Fitting a nanobody to the helices of a Spirulina DUF2605 protein

How can a binder cover an oily surface that has a charge set into it? Nonpolar side chains gain from being hidden from water, but burying a carboxylate is costly unless something replaces the hydrogen bonds it loses. A DUF2605 domain-containing protein from an unclassified Spirulina poses this problem at a largely helical site, where leucines, prolines and aromatic rings lie alongside an aspartate. Every structure and binding outcome here is predicted from a modelled complex, not measured.

The target sequence is: MRSPEPSELVPALLEPLLDDFLYWFGQSIDRLETAPLAFMDAAEQQQLLQSIQTAVQEVRSAKALLQATGVGVAPETLATWHHWVMQGWHVAQQQRSAESASGDDNIQQQ

The starting binder, a 125-residue nanobody, is: QVQLVETGGGLVQTGGSLRLSCKASGRVLSRLIAGWFRQAPGKERDFVAKISFLRDKTTYADSVKGRFTISRDNASNMVYLLMNNLKPEDTAVYYCAAIAFSLDDDGRPVASIYWGQGTQVTVSS

Predicted complex (target, then binder):
Amino acid sequence: MRSPEPSELVPALLEPLLDDFLYWFGQSIDRLETAPLAFMDAAEQQQLLQSIQTAVQEVRSAKALLQATGVGVAPETLATWHHWVMQGWHVAQQQRSAESASGDDNIQQQ
Amino acid sequence: QVQLVETGGGLVQTGGSLRLSCKASGRVLSRLIAGWFRQAPGKERDFVAKISFLRDKTTYADSVKGRFTISRDNASNMVYLLMNNLKPEDTAVYYCAAIAFSLDDDGRPVASIYWGQGTQVTVSS
């Protein structure tokens, strides 16, 4: 038996992961474009939106290259895209928390 | 650095069941996607099943759909492949693979693909 070369089997796991990134980036872009978020500085919101939009283009390019050639993605680049997914999730969590706090008529209980 | 180790392979009769286990050890911050692949003698390594941690979604090769189930246990850093109704054509070395988030030597986050060394599954007639 020979160990597989990572580049030969990389598309089977990497391409679905790139699709996962694109899915979450889309969710985050929709959220950040819809309205100013009261819990974020406007410049920070714009910078985050632009970073995620850039990441979408990078992932699309990487996916096209992977499909055409089988060439993978650098580990640091994957980590950066994962960071942007997590930043989008953090914003979503903050939005849910802010909405619960502003509906403070649920102070109880119970 | 992350290591994947498969266990649970062996010899089983046609129609039998096995559960393969894949443990991720080392400095694993999070797993992003994991899968099982297999290689029969003289054949290329083929996809069997995968699970996306980011979307909690499973996908199967047509040849195993309805017979195999991929699952995970986050508390133990395990991924499983439950193989039911095994057939002689399922005989192969089974490999676990994952893309996982970890730290490099400088403490910076990286996401890399890792492979286990494989476990033999032999299905007798």
């Amino acid at each position: 038996m020979r160990s597989p070369e990572p580049s030969e089997l990389v598309p089977a796991l990497l391409e679905p992961l790139l699709d996962d990134f694109l899915y979450w980036f889309g969710q985050s872009i929709d959220r950040l474009e819809t309205a100013p978020l009261a819990f974020m500085d406007a410049a920070e919101q714009q910078q985050l939106l632009q970073s995620i939009q850039t990441a979408v283009q990078e992932v699309r390019s990487a996916k096209a290259l992977l499909q055409a050639t089988g060439v993978g993605v650098a580990p640091e680049t994957l980590a950066t895209w994962h960071h942007w997914v997590m930043q989008g999730w953090h914003v979503a969590q903050q939005q849910r928390s802010a909405e619960s706090a502003s509906g403070d008529d649920n102070i109880q209980q119970q | 650095q992350v290591q994947l180790v498969e266990t649970g392979g062996g010899l089983v009769q046609t129609g039998g069941s096995l559960r393969l286990s894949c443990k991720a050890s080392g400095r694993v911050l999070s797993r992003l996607i994991a899968g099982w692949f297999r290689q029969a003698p003289g054949k290329e390594r083929d996809f069997v099943a995968k699970i996306s941690f980011l979307r909690d979604k499973t996908t199967y090769a047509d040849s195993v759909k309805g017979r195999f189930t991929i699952s995970r246990d986050n508390a133990s850093n395990m991924v499983y492949l439950l193989m039911n109704n095994l057939k002689p054509e399922d005989t192969a070395v089974y490999y676990c693979a994952a893309i996982a988030f970890s730290l490099d030597d400088d403490g910076r986050p990286v996401a890399s693909i890792y492979w286990g060394q494989g476990t033999q599954v032999t299905v007798s007639s």

Residues are numbered sequentially along each chain, without an antibody numbering scheme. Each design makes one change to the parent sequence, the best binder so far, and is compared with it.

The first design, p.Ser52Asp in CDR2, is predicted to be a far worse binder. The binder's Ser52 hydrogen-bonds to the target's Asp20, whereas the variant cannot be placed reliably on the target. Replacing a hydroxyl with a carboxylate probably turns a hydrogen bond into repulsion between like charges.

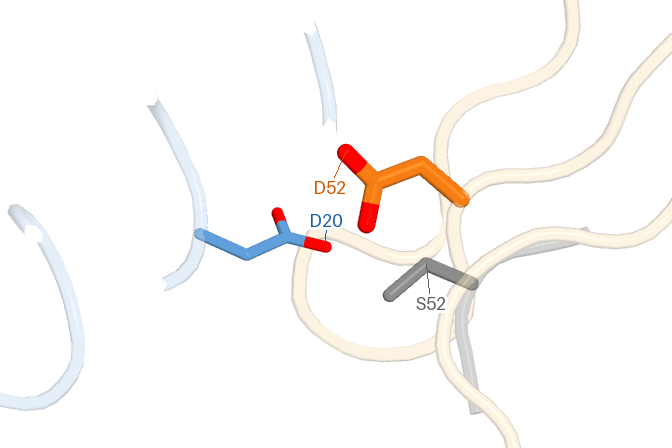
The p.Ser52Asp change beside the target's Asp20, with the old side chain gray, the new one orange and target residues blue. Dashes in these pictures mark polar contacts in a single prediction; a bond that most other predictions lack is treated as absent in the text.

The predicted effect of p.Ile33Arg, in CDR1, is severely detrimental to affinity. Ile33 rests against the target's Leu13 and Pro16, and arginine leaves the binding geometry uncertain. Although the target's Asp20 is nearby, a long, charged side chain seems ill suited to this nonpolar patch.

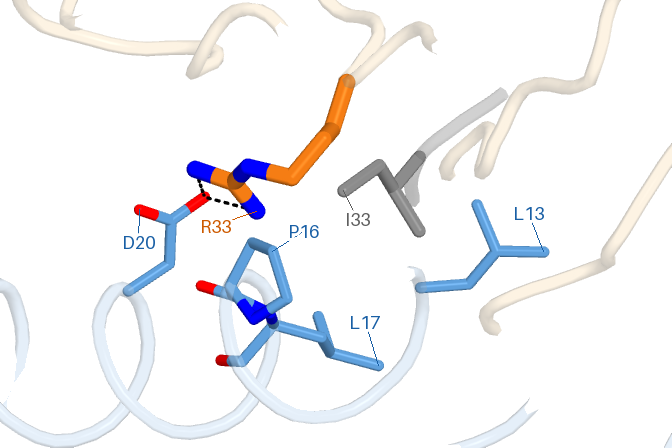
The p.Ile33Arg change with the target's Leu13, Pro16, Leu17 and Asp20.

Variant p.Leu54Ile, in CDR2, is modelled as affinity-preserving. Both isomers lie against the target's Asp20, Phe21 and Trp89, and both hydrogen-bond through their backbone to its Trp24. Moving the branch while keeping the size appears to be tolerated, but Leu54 stays in the parent sequence.

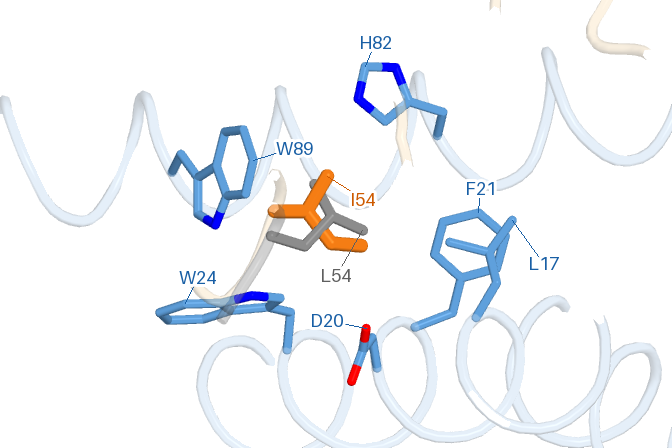
The p.Leu54Ile change among the target's Leu17, Asp20, Phe21, Trp24, His82 and Trp89.

For the p.Ala111Val variant, in CDR3, the computed affinity improves. Valine keeps alanine's backbone-to-backbone hydrogen bond with the target's Pro75 and its contact with Leu78, and also reaches the target's Ala79. The binder's Phe101 meanwhile trades Ala79 for the target's Met86. The extra methyl groups plausibly fill spare room against the helix, and Val111 joins the parent sequence.

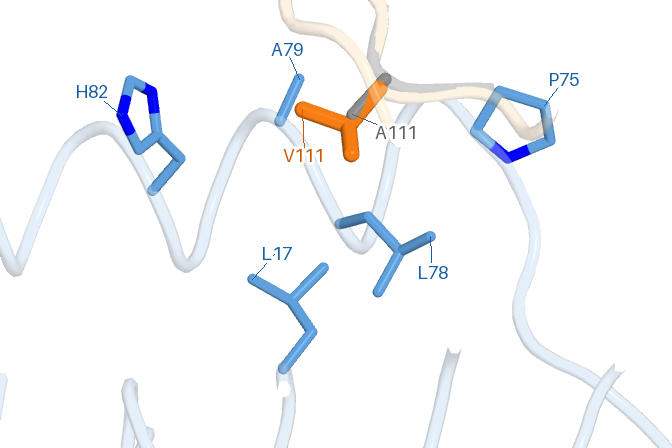
The p.Ala111Val change with the target's Leu17, Pro75, Leu78, Ala79 and His82.

Think of p.Lys50Gln, in CDR2, as neutral for predicted binding. In the parent sequence, Lys50 touches the target's Pro16 and hydrogen-bonds to the backbone of its Ala12. Glutamine keeps only the Pro16 contact, while the binder's Phe47 settles against Ala12. The lost bond may be worth little, or the new packing may offset it. Lysine is retained.

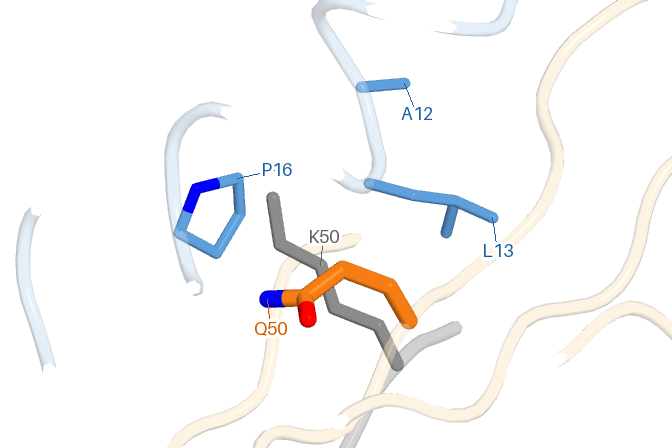
The p.Lys50Gln change near the target's Ala12, Leu13 and Pro16.

Introducing p.Leu32Gln into CDR1 sharply lowers the predicted affinity. Leu32 nestles against the target's Leu17 and His82, but with glutamine no dependable complex emerges. The two side chains are broadly similar in size, so the likely trouble is a polar amide where hydrocarbon used to shut out water.

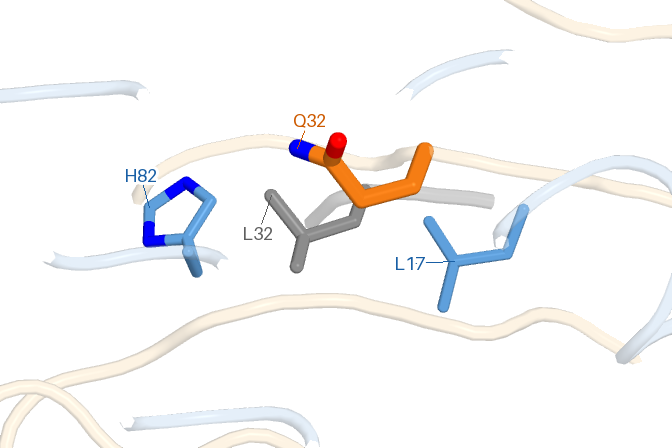
The p.Leu32Gln change beside the target's Leu17 and His82.

The next design, p.Arg55Ser in CDR2, is expected to be a much worse binder. Arg55 forms a salt bridge with the target's Asp20 and lies along its Tyr23 and Trp24. The serine variant has no trustworthy placement. Serine gives up both the positive charge and the reach to the rings, so this design cannot tell us which matters more.

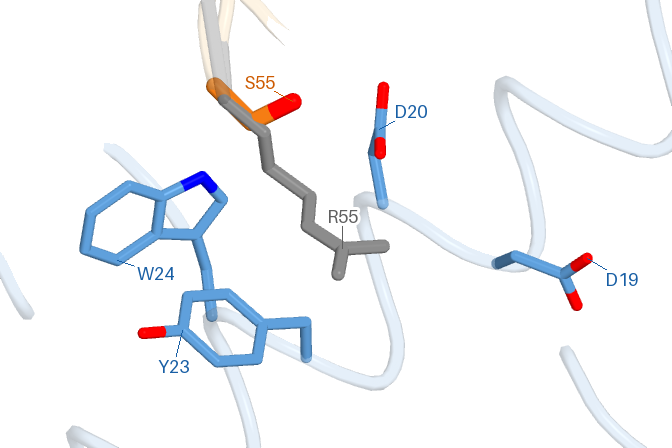
The p.Arg55Ser change with the target's Asp19, Asp20, Tyr23 and Trp24.

The modelled effect of p.Ser112Leu, in CDR3, is strongly detrimental. Ser112 only grazes the target's Pro75, and leucine finds no lasting partner. The binder shifts, its Arg55 losing packing against the target's Asp20 and its Phe101 leaving the target's Met86. A greasy side chain with nothing to cover may disturb the loop, with effects felt across the interface.

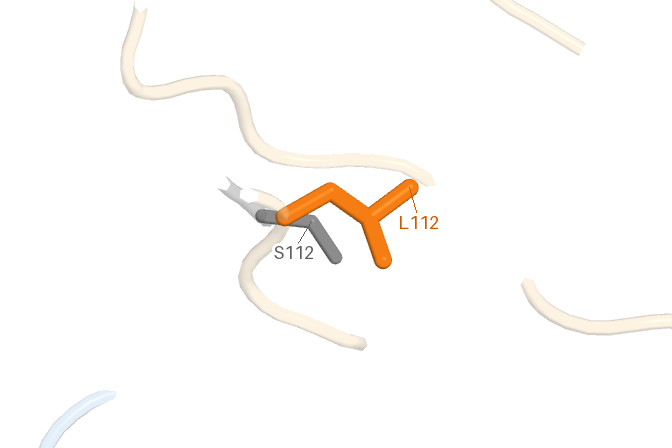
The p.Ser112Leu change, with the old binder laid onto the new pose and no target residue close enough to draw.

Variant p.Ser112Asp is predicted to preserve affinity. Aspartate sits against the target's Pro75 more definitely than serine does, without a clear benefit, so serine stays. Taken with the leucine result, this suggests an edge position that accepts compact polar side chains.

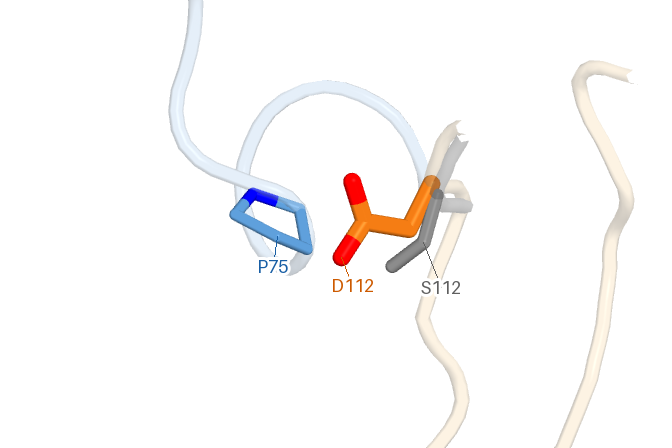
The p.Ser112Asp change next to the target's Pro75.

For the p.Pro109Tyr variant, in CDR3, the computed affinity declines steeply. Pro109 just brushes the target's Ala79, and tyrosine makes no consistent contact. The binder's Phe101 moves from the target's Met86 back to Ala79, while the binder's Ile33 and Val110 lose the target's Leu17 and Pro75, respectively. Proline restricts the backbone and may hold the loop in shape, though tyrosine's bulk could also be responsible.

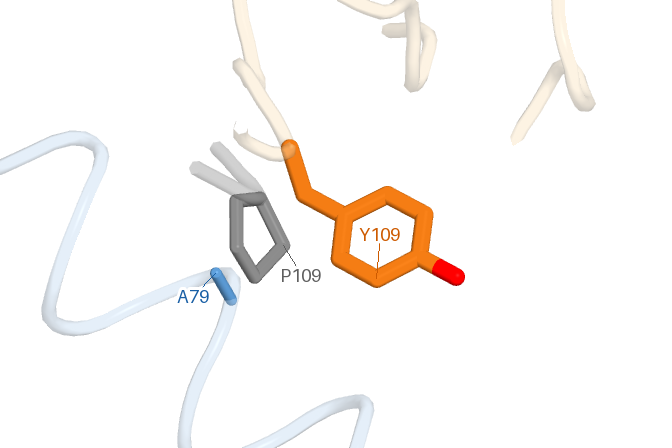
The p.Pro109Tyr change near the target's Ala79.

Think of p.Ile99Val, in CDR3, as leaving predicted binding about where it is. Ile99 contacts the target's Leu13 and Leu17; the shorter valine keeps only Leu13, which the binder's Ala97 now touches too. The binder also loses the hydrogen bond from its Lys50 to the target's Ala12 and the contact of its Phe101 with the target's Met86. These losses apparently cost little here, and isoleucine remains.

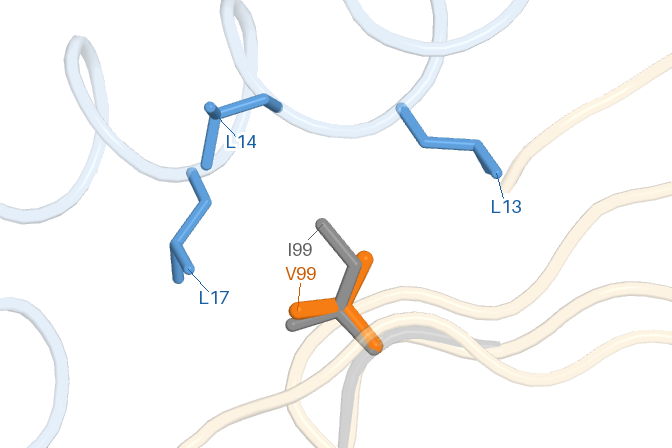
The p.Ile99Val change with the target's Leu13, Leu14 and Leu17.

Introducing p.Leu32Ser into CDR1 greatly lowers the expected affinity. In place of leucine's fit against the target's Leu17 and His82, there is no convincing bound arrangement. A small polar residue thus fares as badly as the larger glutamine, which points to a need for nonpolar bulk.

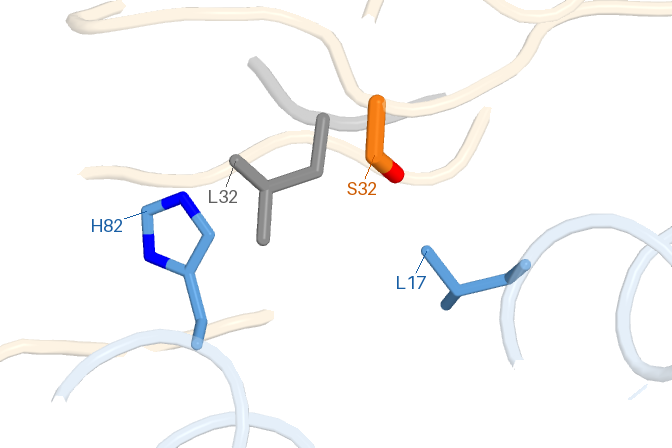
The p.Leu32Ser change beside the target's Leu17 and His82.

The p.Leu54Val design is predicted to be a far poorer binder. Leucine's contacts with the target's Asp20, Phe21, Trp24 and Trp89 give way to an uncertain complex. Isoleucine shares valine's branching near the backbone and is tolerated, so the likelier explanation is that valine is too short for this aromatic hollow.

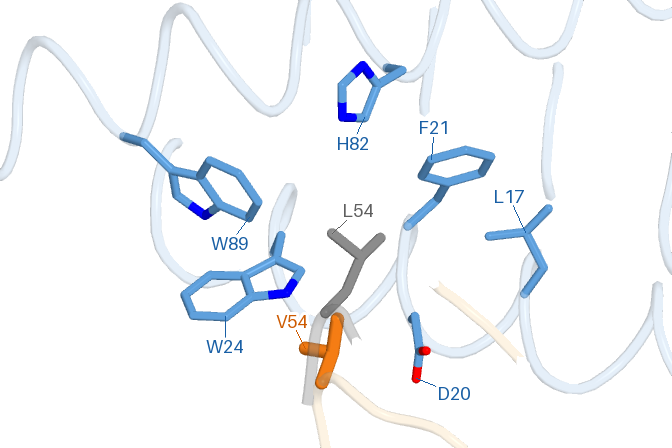
The p.Leu54Val change among the target's Leu17, Asp20, Phe21, Trp24, His82 and Trp89.

The predicted effect of p.Ile113Ala, in CDR3, is beneficial to affinity. Ile113 lies against the target's Val10, whereas alanine touches its Leu9 and the binder shifts position. The binder's framework residues Phe37, Arg45 and Trp115 release Leu9, Phe37 and Trp115 take up Val10, and the binder's Lys50 gains the target's Leu13. Removing bulk may let this end of the target seat more comfortably against the framework. Ala113 is carried forward alongside Val111.

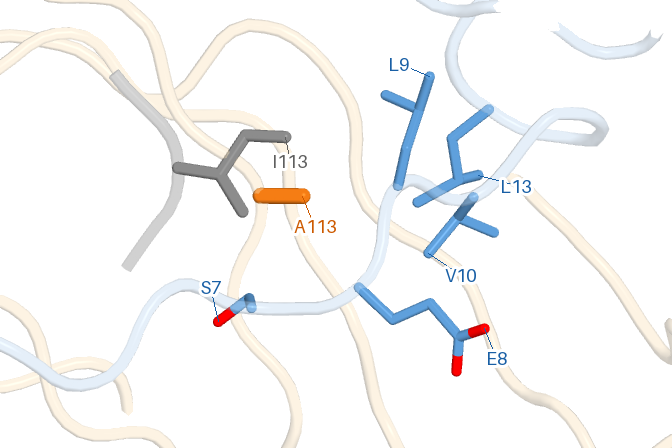
The p.Ile113Ala change with the target's Ser7, Glu8, Leu9, Val10 and Leu13.

Variant p.Arg31Ile, in CDR1, is modelled as affinity-enhancing. Neither arginine nor isoleucine keeps a contact with the target, so the contacts do not explain the gain. An indirect effect on the loop bearing the binder's Leu32 and Ile33 is possible but unproven. Ile31 enters the parent sequence.

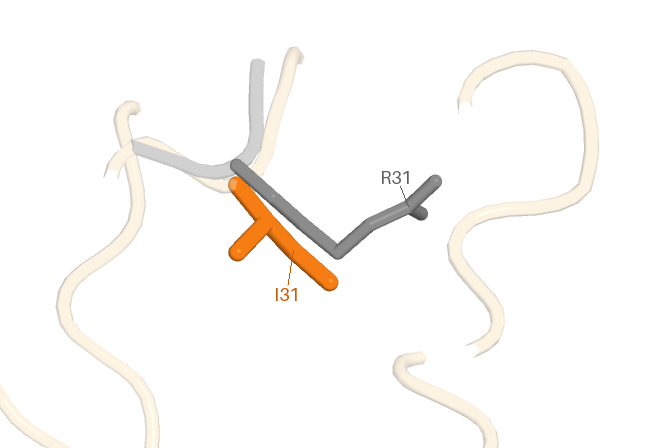
The p.Arg31Ile change, with no target residue close enough to draw.

For the p.Leu54Phe variant, the predicted affinity declines. Phenylalanine keeps leucine's contacts with the target's Asp20, Phe21 and Trp89 and adds its Leu17, His82 and Val85, while the binder's Val111 also reaches His82. The ring presses against the target's Trp24, but the backbone hydrogen bond to that residue is gone. Touching more is not the same as fitting better: the ring may be too large for the backbone to stay in place. Leu54 is kept.

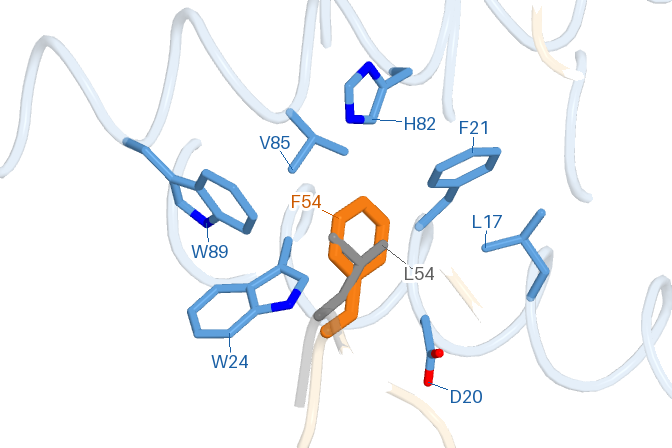
The p.Leu54Phe change among the target's Leu17, Asp20, Phe21, Trp24, His82, Val85 and Trp89.

The best design overall combines p.Arg31Ile, p.Ala111Val and p.Ile113Ala. It is predicted to bind far better than the starting nanobody, and its interface is modelled with confidence.

Its sequence is: QVQLVETGGGLVQTGGSLRLSCKASGRVLSILIAGWFRQAPGKERDFVAKISFLRDKTTYADSVKGRFTISRDNASNMVYLLMNNLKPEDTAVYYCAAIAFSLDDDGRPVVSAYWGQGTQVTVSS

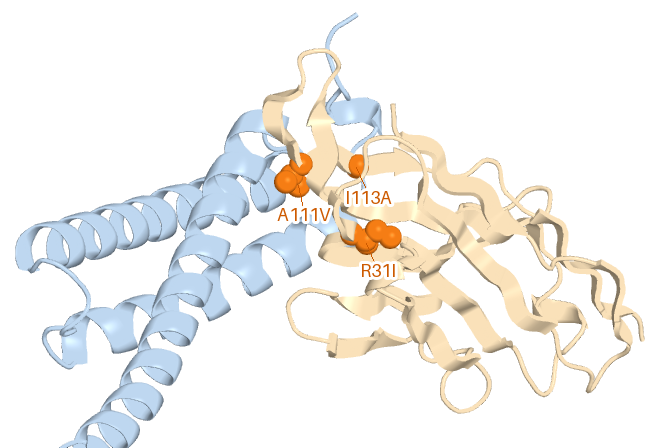
The whole final complex, with the target pale blue, the binder pale orange and the side chains that differ from the start as orange spheres.

The predictions favor a binder that answers the target's Asp20 with a hydrogen-bond donor, Ser52, and a long cation, Arg55, and covers the surrounding surface with well-sized hydrocarbon. The binder's Leu32 and Ile33 suit the patch formed by the target's Leu13, Pro16, Leu17 and His82. Binder position 54 takes leucine or isoleucine, filling the space by the target's Phe21 and Trp89 while keeping the backbone bond to its Trp24.

In CDR3, the models prefer valine at 111 against the target's Pro75, Leu78 and Ala79, and alanine at 113, where the framework's Phe37 and Trp115 can then meet the target's Val10. Position 99 accepts isoleucine or valine, position 50 lysine or glutamine, and position 112 serine or aspartate. Isoleucine is favored at 31 for reasons that remain unclear.

On the binder, the predictions argue against a negative charge at 52, a short neutral residue at 55, polar or charged residues at 32 and 33, anything too short or too bulky at 54, and large side chains in place of Pro109 or Ser112.